The target is a HEPN domain-containing protein, and the sequence used here may be a single domain of it. The binding site lay mostly on helices, with an acidic stretch beside an arginine-rich one.

Target sequence: MQRLKPLPKPARSDAVLAAVFLENATVKAAAAEWAADQGFDNQALHAIAIAIELLLKSYLLNVATDDVWNRANIGHDLAKALHYSAQAGLVPPSRIEWIISHLHPHFQRGGFQREPSRKWPPGFADDAGEVARQLAQTVRLHQRHGHIDSASSPEKTTPR

The binder was an antibody Fv, with VH and VL each numbered sequentially.

Starting sequences: VH: EVQLVESGGGLVQPGGSLRLSCAASGFLLNRTSMNWVRQAPGKGLEWVGQIKSESKGSTTHYAESVKGRFTISRDDSKNSLYLQMNSLKTEDTAVYYCARERPFFERGIAYWGQGTTVTVSS VL: DIVMTQTPLSLSVTPGQPASISCKSSQSVVSSDGTNELNWVLQKPGQSPQRLIYEASNRDSGVPDRFSGSGSGTDFTLKISRVEAEDVGVYYCMQSLRLPTFGQGTKLEIK

Backbone model:
């Protein structure tokens, strides 16, 4: 149990770093797909966990936070990343909580590296990959247009 | 380094049977959905059938034109896909391709083999 | 079955000129996650088919940027901004929302 700090007020943003994180998540997704193709589910799921972290942080960097705040208040905690992203208005894929609940215990403390031959439930890597793809699609839409409703205006973003 | 190599094509009389093979390398066949697609001489591409990945239950699906006559199977130990064709008709004459779907980020038929030719004639 | 209809069925283009191919589906090919499950496939003379475009607009690896796909729902277009001699062949659209089905093909030739 750790106390959750509130999101920054006024809201922060770092759109340049958000774009970098989205691009890096794409690279991790390619690595995950290759690993899954070889039957290396543990490595695929590790790459998927990294991709999910980067996608959630990319969203937050667009609309709510900056990197210093994210390092201090989220770190590698997928559950916190999801919590803050939802609080900031993200509508996540419906199964993401289920996926994160299985990845989080192993991701936060290097469990993937410590037990690289871990067996996973049948189909879990596919399920996690589908959720990561859905999340990437949602985050990419925010990246291109800023906020969803601001696509109709070229000067939609007004910094605080 | 994904490769798909079809074999087993040949000349067969109407009513006969033939079994096509597709050897896969560079990936585990049971991790993806696999398709058979054919092309009659001078004609377009026609989907024949599909086997889903193991995580999707390895279910099989067929075009109406071949249903009941063709059977798709997979041998995981040989990383190979098969098409058993029974009760062959002259309209089954075609080049047959095996084709691989991507697992989860770039969906759709992505990779095609070189094809194997089946000729059904008396 | 989802019927895929291509126009034109044949196209003759002067090198360096643009080309455009239309594909219409009898039903929406949009999946529940909002993805257009529409693919473009090229078969060059004497070769097996190769995918060019997936999810309506994403170029496959190694596909030149003169190829672009667009559209949504039931109406899709493949454009080649400047046709080159190596682009000759038959272009197929294919939906992958359900059991795959192909358009009739569009033969591209150089004038």
């Amino acid at each position: 149990m750790q106390r959750l700090k509130p999101l920054p007020k006024p809201a922060r943003s770092d759109a340049v770093l958000a774009a970098v994180f989205l691009e890096n998540a794409t690279v991790k997704a390619a690595a995950a797909e290759w690993a899954a193709d070889q039957g290396f589910d543990n490595q695929a799921l590790h790459a998927i966990a990294i991709a999910i972290e980067l996608l959630l942080k990319s969203y937050l960097l667009n609309v709510a936070t900056d990197d210093v705040w994210n390092r201090a208040n989220i770190g590698h905690d997928l559950a916190k990343a999801l919590h803050y992203s939802a609080q900031a208005g993200l509508v996540p894929p419906s199964r993401i909580e289920w996926i994160i609940s299985h990845l989080h215990p192993h991701f936060q403390r290097g469990g993937f590296q410590r037990e690289p031959s871990r067996k996973w439930p049948p189909g879990f890597a596919d399920d996690a990959g589908e959720v990561a793809r859905q999340l990437a699609q949602t985050v990419r839409l925010h990246q291109r247009h800023g906020h969803i409703d601001s696509a109709s205006s070229p000067e939609k973003t007004t910094p605080r | 380094e994904v490769q798909l190599v079809e074999s087993g094509g040949g000349l067969v009389q109407p009513g006969g049977s033939l079994r096509l093979s597709c050897a896969a390398s560079g990936f585990l066949l049971n991790r993806t959905s696999m398709n058979w697609v054919r092309q009659a001489p001078g004609k377009g591409l026609e989907w024949v059938g599909q086997i889903k990945s193991e995580s999707k239950g390895s279910t099989t699906h067929y075009a109406e034109s071949v249903k009941g006559r063709f059977t798709i199977s997979r041998d995981d130990s040989k990383n190979s896909l098969y098409l058993q064709m029974n009760s062959l008709k002259t309209e089954d004459t075609a080049v047959y391709y095996c084709a691989r779907e991507r697992p989860f980020f770039e969906r759709g038929i992505a990779y095609w083999g070189q094809g194997t030719t089946v000729t059904v004639s008396s | 079955d989802i019927v895929m209809t291509q126009t034109p069925l044949s196209l003759s283009v002067t090198p360096g000129q643009p080309a455009s191919i239309s594909c219409k589906s009898s039903q929406s090919v949009v999946s529940s996650d909002g993805t257009n499950e529409l693919n473009w496939v090229l078969q060059k003379p004497g070769q097996s088919p190769q995918r060019l475009i997936y999810e309506a607009s994403n170029r496959d690896s190694g596909v030149p940027d003169r190829f672009s796909g667009s559209g949504s729902g039931t109406d899709f277009t493949l454009k080649i901004s400047r046709v080159e001699a190596e682009d000759v062949g038959v272009y197929y659209c294919m939906q992958s929302l359900r059991l795959p089905t192909f358009g009739q093909g569009t033969k591209l030739e150089i004038k």

At the start, VH covered target Glu33, Asp37 and Asp41, while VL gathered around target Arg133. All structures and binding effects described here were predicted by computation, and none was measured. Each mutant was compared with the parent sequence, meaning the best design up to that point.

## VL Asn58Gln and Ser96Asn

Predicted binding was essentially unchanged by VL Asn58Gln in CDR-L2 together with Ser96Asn in CDR-L3. Neither position held a steady contact with the target before or after, and the parent sequence was kept.

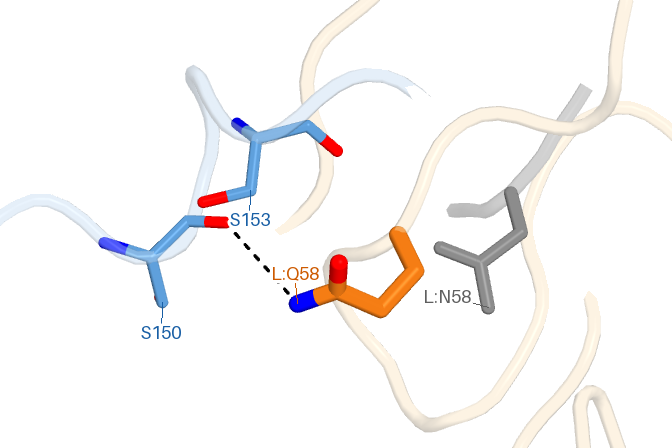
VL Asn58Gln is shown with the old side chain in gray, the new one in orange, and target Ser150 and Ser153 in blue. Here and below, any dashes link polar atoms that lie close in one sampled model; only those that persist from model to model count as bonds in the text.

## VH Gly26Thr and Arg31Ser

The CDR-H1 pair VH Gly26Thr and Arg31Ser was predicted to be severely damaging. The Gly26 backbone had hydrogen-bonded to target Gln38, while Arg31 had formed a salt bridge with target Asp41 and a hydrogen bond to the backbone of target Ala36. The mutant could not be placed reliably on the target. Losing the charge or glycine's backbone freedom could each have been responsible.

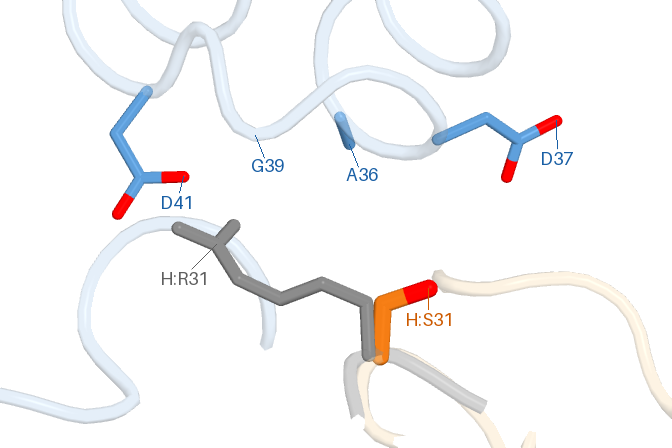
VH Arg31Ser is shown with target Ala36, Asp37, Gly39 and Asp41.

## VL Thr35Lys

With VL Thr35Lys in CDR-L1, the modelled interaction got weaker. Threonine had hydrogen-bonded to target Arg133, and the mutant had no dependable binding pose. A longer, positive side chain probably sat poorly beside that arginine.

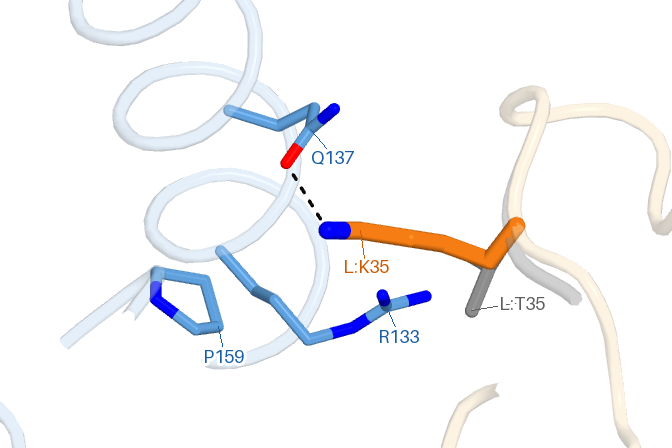
VL Thr35Lys is shown with target Arg133, Gln137 and Pro159.

## VL Gly34Asn

VL Gly34Asn in CDR-L1 was predicted to be tolerated, without benefit. Glycine had only grazed target Gln137, and asparagine found no lasting partner, so the mutation was not retained.

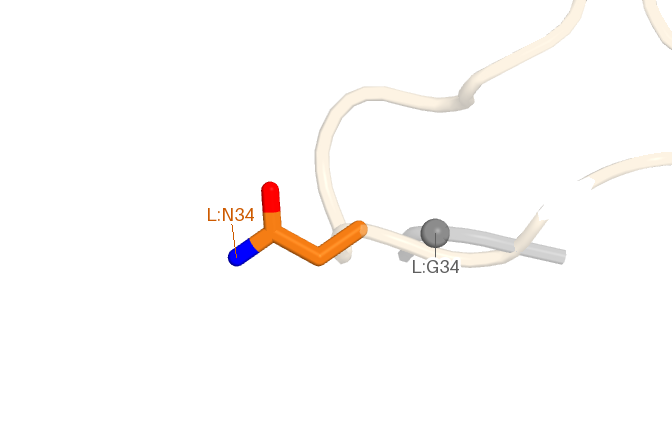
VL Gly34Asn is shown with no target residue near enough to draw.

## VH Arg31Asn and VL Asp33Asn

Combining VH Arg31Asn with VL Asp33Asn in CDR-L1 was expected to reduce affinity greatly. The original residues had formed salt bridges with target Asp41 and Arg133, respectively, and no trustworthy pose emerged once both were neutral. Charge pairing probably mattered, although the two effects could not be separated.

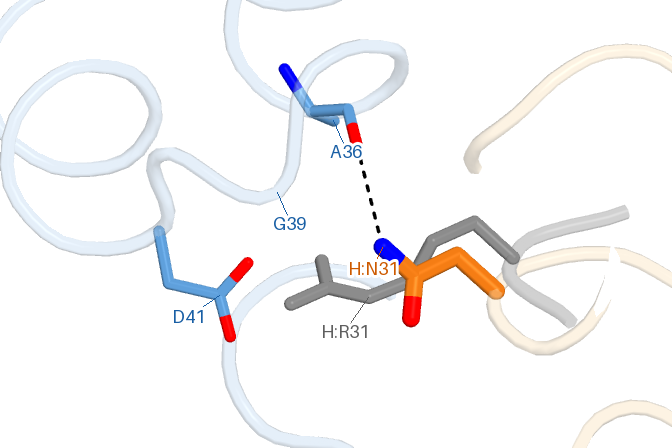
VH Arg31Asn is shown with target Ala36, Gly39 and Asp41.

## VH Glu106Gly

VH Glu106Gly in CDR-H3 greatly improved predicted binding, and this mutant became the parent sequence. Glutamate had made no stable contact, and glycine merely brushed target Arg133. The gains appeared elsewhere, as VH Phe27, Phe104 and Phe105 picked up packing against target Asp37, Ile48 and Ala30, respectively. Removing the side chain may have given the loop room or flexibility to seat its hydrophobic residues.

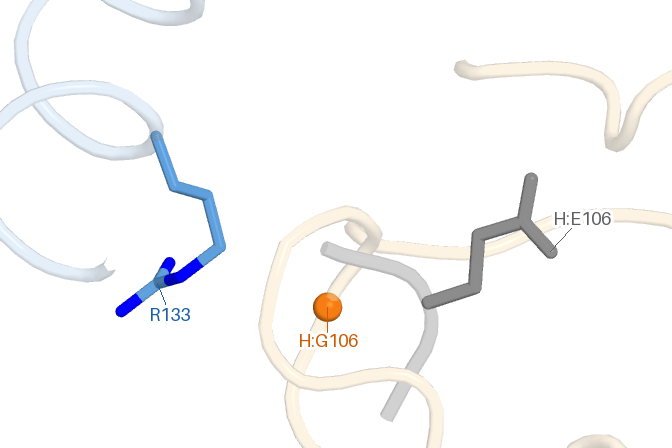
VH Glu106Gly is shown with target Arg133.

## VH Ser55Thr and Phe104Met

Together, VH Ser55Thr in CDR-H2 and Phe104Met in CDR-H3 were predicted to be advantageous, and both entered the parent sequence. Threonine kept serine's hydrogen bond to target Asp126 and added packing against target Gly123. Methionine still lay against target Glu33 and Gly129 but exchanged Ala32 and Ile48 for Ala29. Either threonine's extra methyl group or methionine's flexibility could have improved the fit.

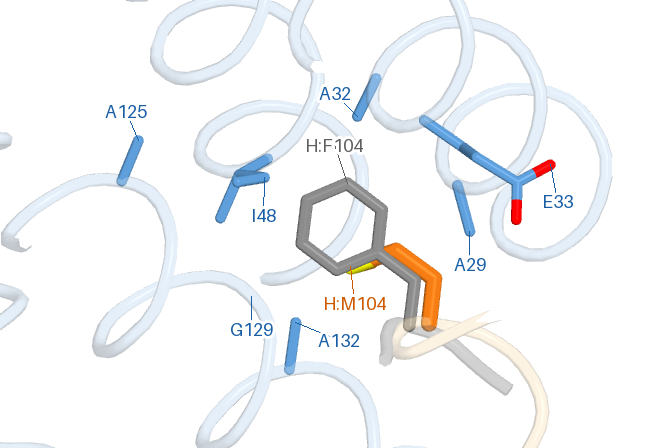
VH Phe104Met is shown with target residues including Ala29, Ala32, Glu33, Ile48 and Gly129.

## VL Asp33Trp

The modelled interaction became much weaker with VL Asp33Trp. Aspartate had made a salt bridge with target Arg133 and a hydrogen bond to target Gln134. Tryptophan lost both, resting against target Pro93, Ser94 and Gln134. Bulky packing was apparently a poor substitute at this polar spot.

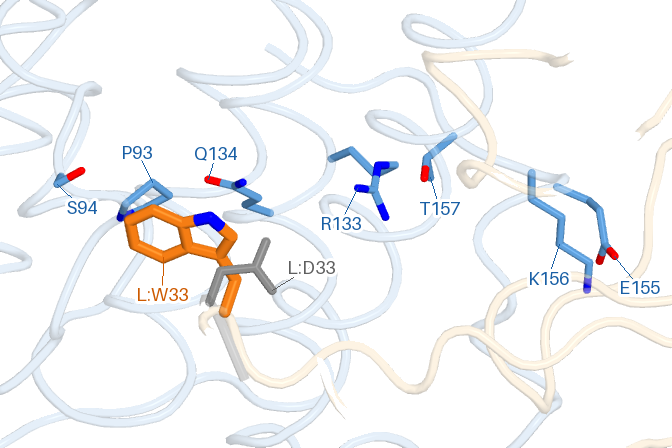
VL Asp33Trp is shown with target residues including Pro93, Ser94, Arg133 and Gln134.

## VL Ser32Gln

VL Ser32Gln in CDR-L1 left predicted binding about the same and was not adopted. Neither side chain engaged the target consistently. Elsewhere, VH Arg31 gained a hydrogen bond to the backbone of target Ala36, while VL Asp33 lost its salt bridge with target Arg133. These changes may have offset each other, or that bridge may be only part of the aspartate's value.

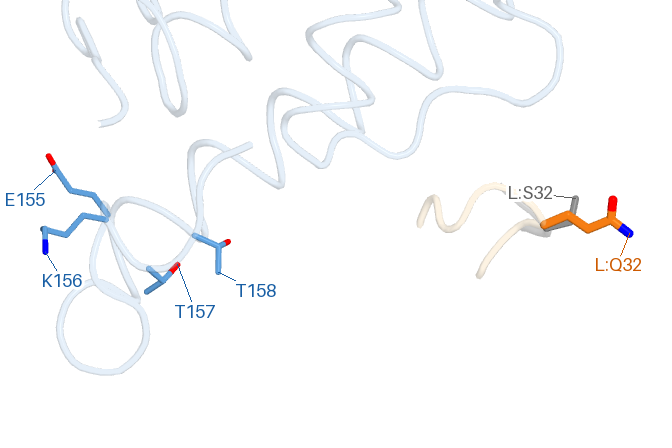
VL Ser32Gln is shown with target Glu155, Lys156, Thr157 and Thr158.

## VH Gly106Tyr

VH Gly106Tyr was predicted to be highly damaging. Where glycine had skimmed target Arg133, tyrosine lightly touched target Thr26 and Glu33, and the binder shifted. VH Met104 traded target Ala29 for Ala32 and Ile48, and VH Pro103 gained target Glu33, but VH Phe105 lost its packing against target Ala30 and Glu33. The ring seems to have unseated the loop.

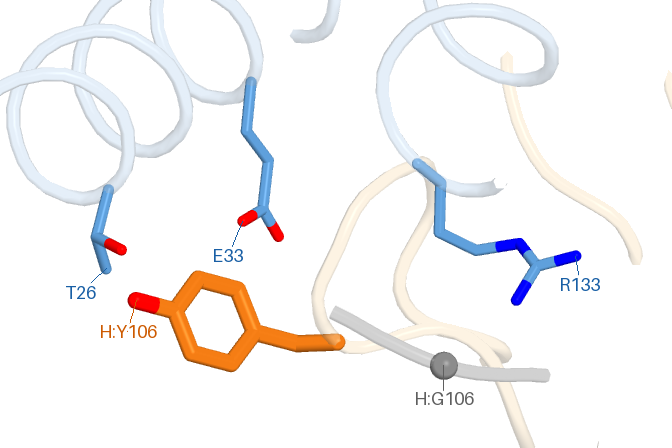
VH Gly106Tyr is shown with target Thr26, Glu33 and Arg133.

## VL Ser31Asp

For VL Ser31Asp in CDR-L1, expected affinity was unchanged. The position remained without a regular target partner. A salt bridge appeared between VH Arg100 and target Glu33 but brought no evident benefit, so the parent sequence stood.

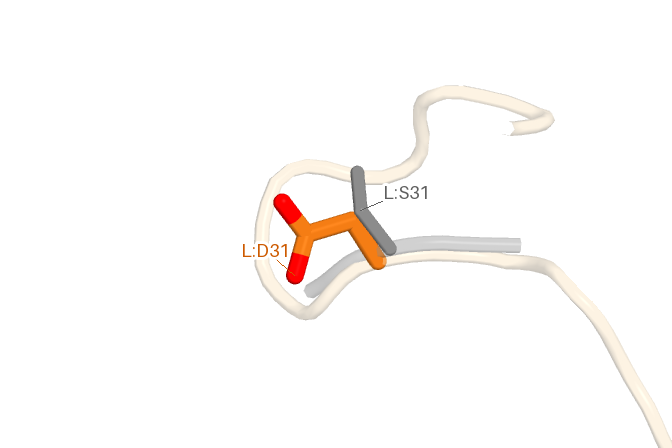
VL Ser31Asp is shown with no target residue within drawing distance.

## VH Phe27Tyr and Gly106Trp

Pairing VH Phe27Tyr in CDR-H1 with Gly106Trp reduced predicted binding. Either ring at position 27 packed against target Asp37. Unlike glycine, tryptophan lay across target Thr26, Ala29, Ala30 and Glu33, but the pose moved again. Despite some gains elsewhere, VH Met104 lost target Ala29, and VH Phe105 lost target Ala30 and Glu33. The resemblance to Gly106Tyr suggested that bulk displaced the neighbouring residues, though Phe27Tyr was never tested alone.

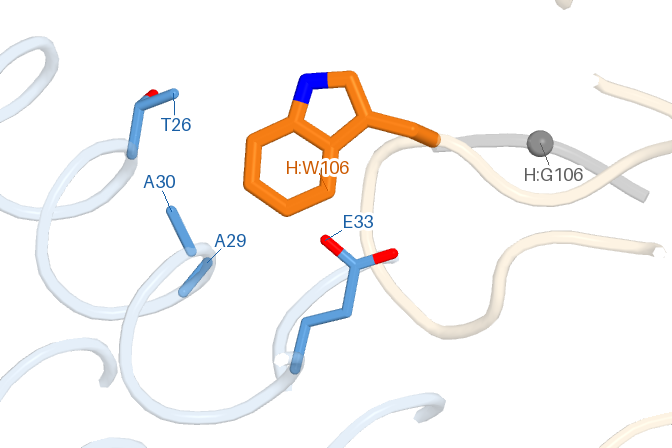
VH Gly106Trp is shown with target Thr26, Ala29, Ala30 and Glu33, with the old binder overlaid on the new pose.

## VH Arg102Thr

VH Arg102Thr in CDR-H3 was expected to reduce affinity. Threonine preserved the packing against target Glu33 but could not replace arginine's salt bridge to it. That glutamate gained a salt bridge with VH Arg100 and a backbone hydrogen bond from VH Met104, yet lost its packing with VH Phe105. The rearrangement apparently fell short of compensating.

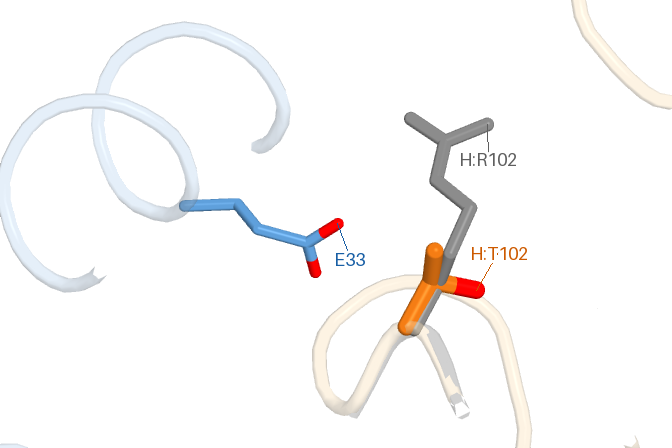
VH Arg102Thr is shown with target Glu33.

## VH Thr55Lys and VL Asp33Gln

VH Thr55Lys with VL Asp33Gln weakened the modelled interaction. Lysine stayed against target Gly123 but lost the hydrogen bond to target Asp126, forming no salt bridge in return. Glutamine stayed against target Gln134 without the hydrogen bond to it or the salt bridge to target Arg133. Lost polar contacts at either position could explain the result.

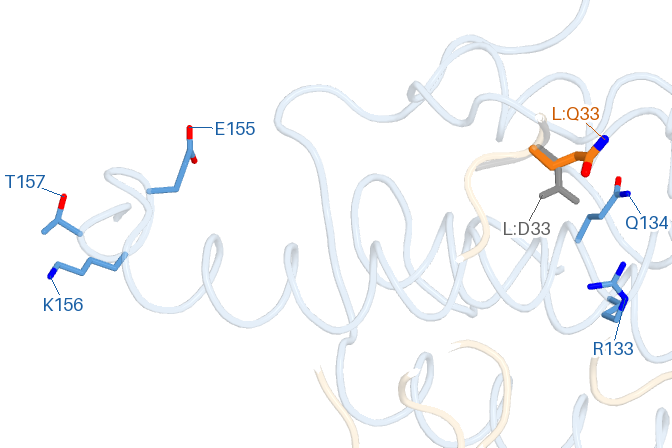
VL Asp33Gln is shown with target residues including Arg133 and Gln134.

## VL Tyr54Asn

The framework mutation VL Tyr54Asn sharply reduced predicted binding. Tyrosine had made only glancing contact with target Arg140, too little to explain so large an effect, and asparagine made no persistent contact. Nearby, VL Glu55 lost its packing against target Gln137, and VL Asn58 lost a hydrogen bond that it had by then formed to the same residue. The ring may have supported CDR-L2.

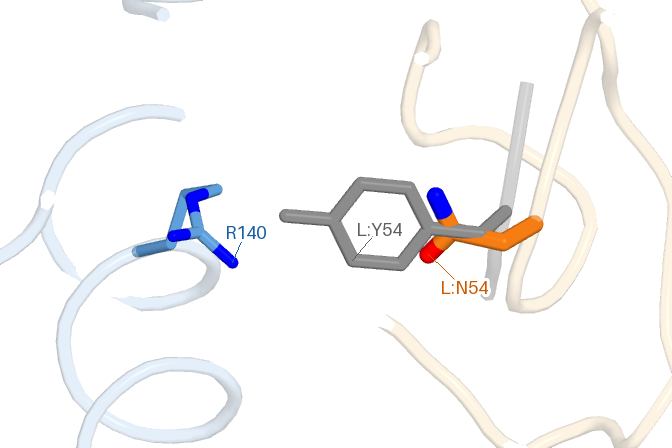
VL Tyr54Asn is shown with target Arg140.

## The best design and what the target wants

The best design carried VH Ser55Thr, Phe104Met and Glu106Gly. Its interface was modelled with confidence, and its predicted binding was greatly improved over the start.

Final sequences: VH: EVQLVESGGGLVQPGGSLRLSCAASGFLLNRTSMNWVRQAPGKGLEWVGQIKSETKGSTTHYAESVKGRFTISRDDSKNSLYLQMNSLKTEDTAVYYCARERPMFGRGIAYWGQGTTVTVSS VL: DIVMTQTPLSLSVTPGQPASISCKSSQSVVSSDGTNELNWVLQKPGQSPQRLIYEASNRDSGVPDRFSGSGSGTDFTLKISRVEAEDVGVYYCMQSLRLPTFGQGTKLEIK

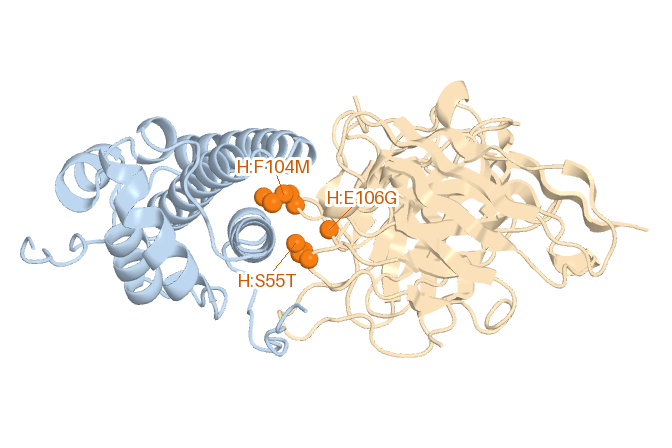
The final complex is shown with the target in pale blue, the binder in pale orange and the mutated side chains as orange spheres.

On the acidic side of the site, the predictions favored arginines at VH 31 and 102, facing target Asp41 and Glu33, although Arg31 was only changed alongside other mutations. VH Arg100 paired with target Asp37 but went untested. The clearest gain came from glycine at VH 106, next to hydrophobic residues at 104 and 105. Methionine at VH 104 and threonine at VH 55 were favored as a pair.

On the basic side, the predictions favored aspartate at VL 33 and tyrosine at VL 54. VL Glu55 paired with target Arg133, and VL Ser57 and Asn58 hydrogen-bonded to target Arg144 in the final model, so the early tolerance at position 58 may no longer hold. The mutations tried at VL 31, 32 and 34 made little difference. The predictions argued against lysine at VL 35, neutral or bulky replacements for VL Asp33, and glutamate or large rings at VH 106.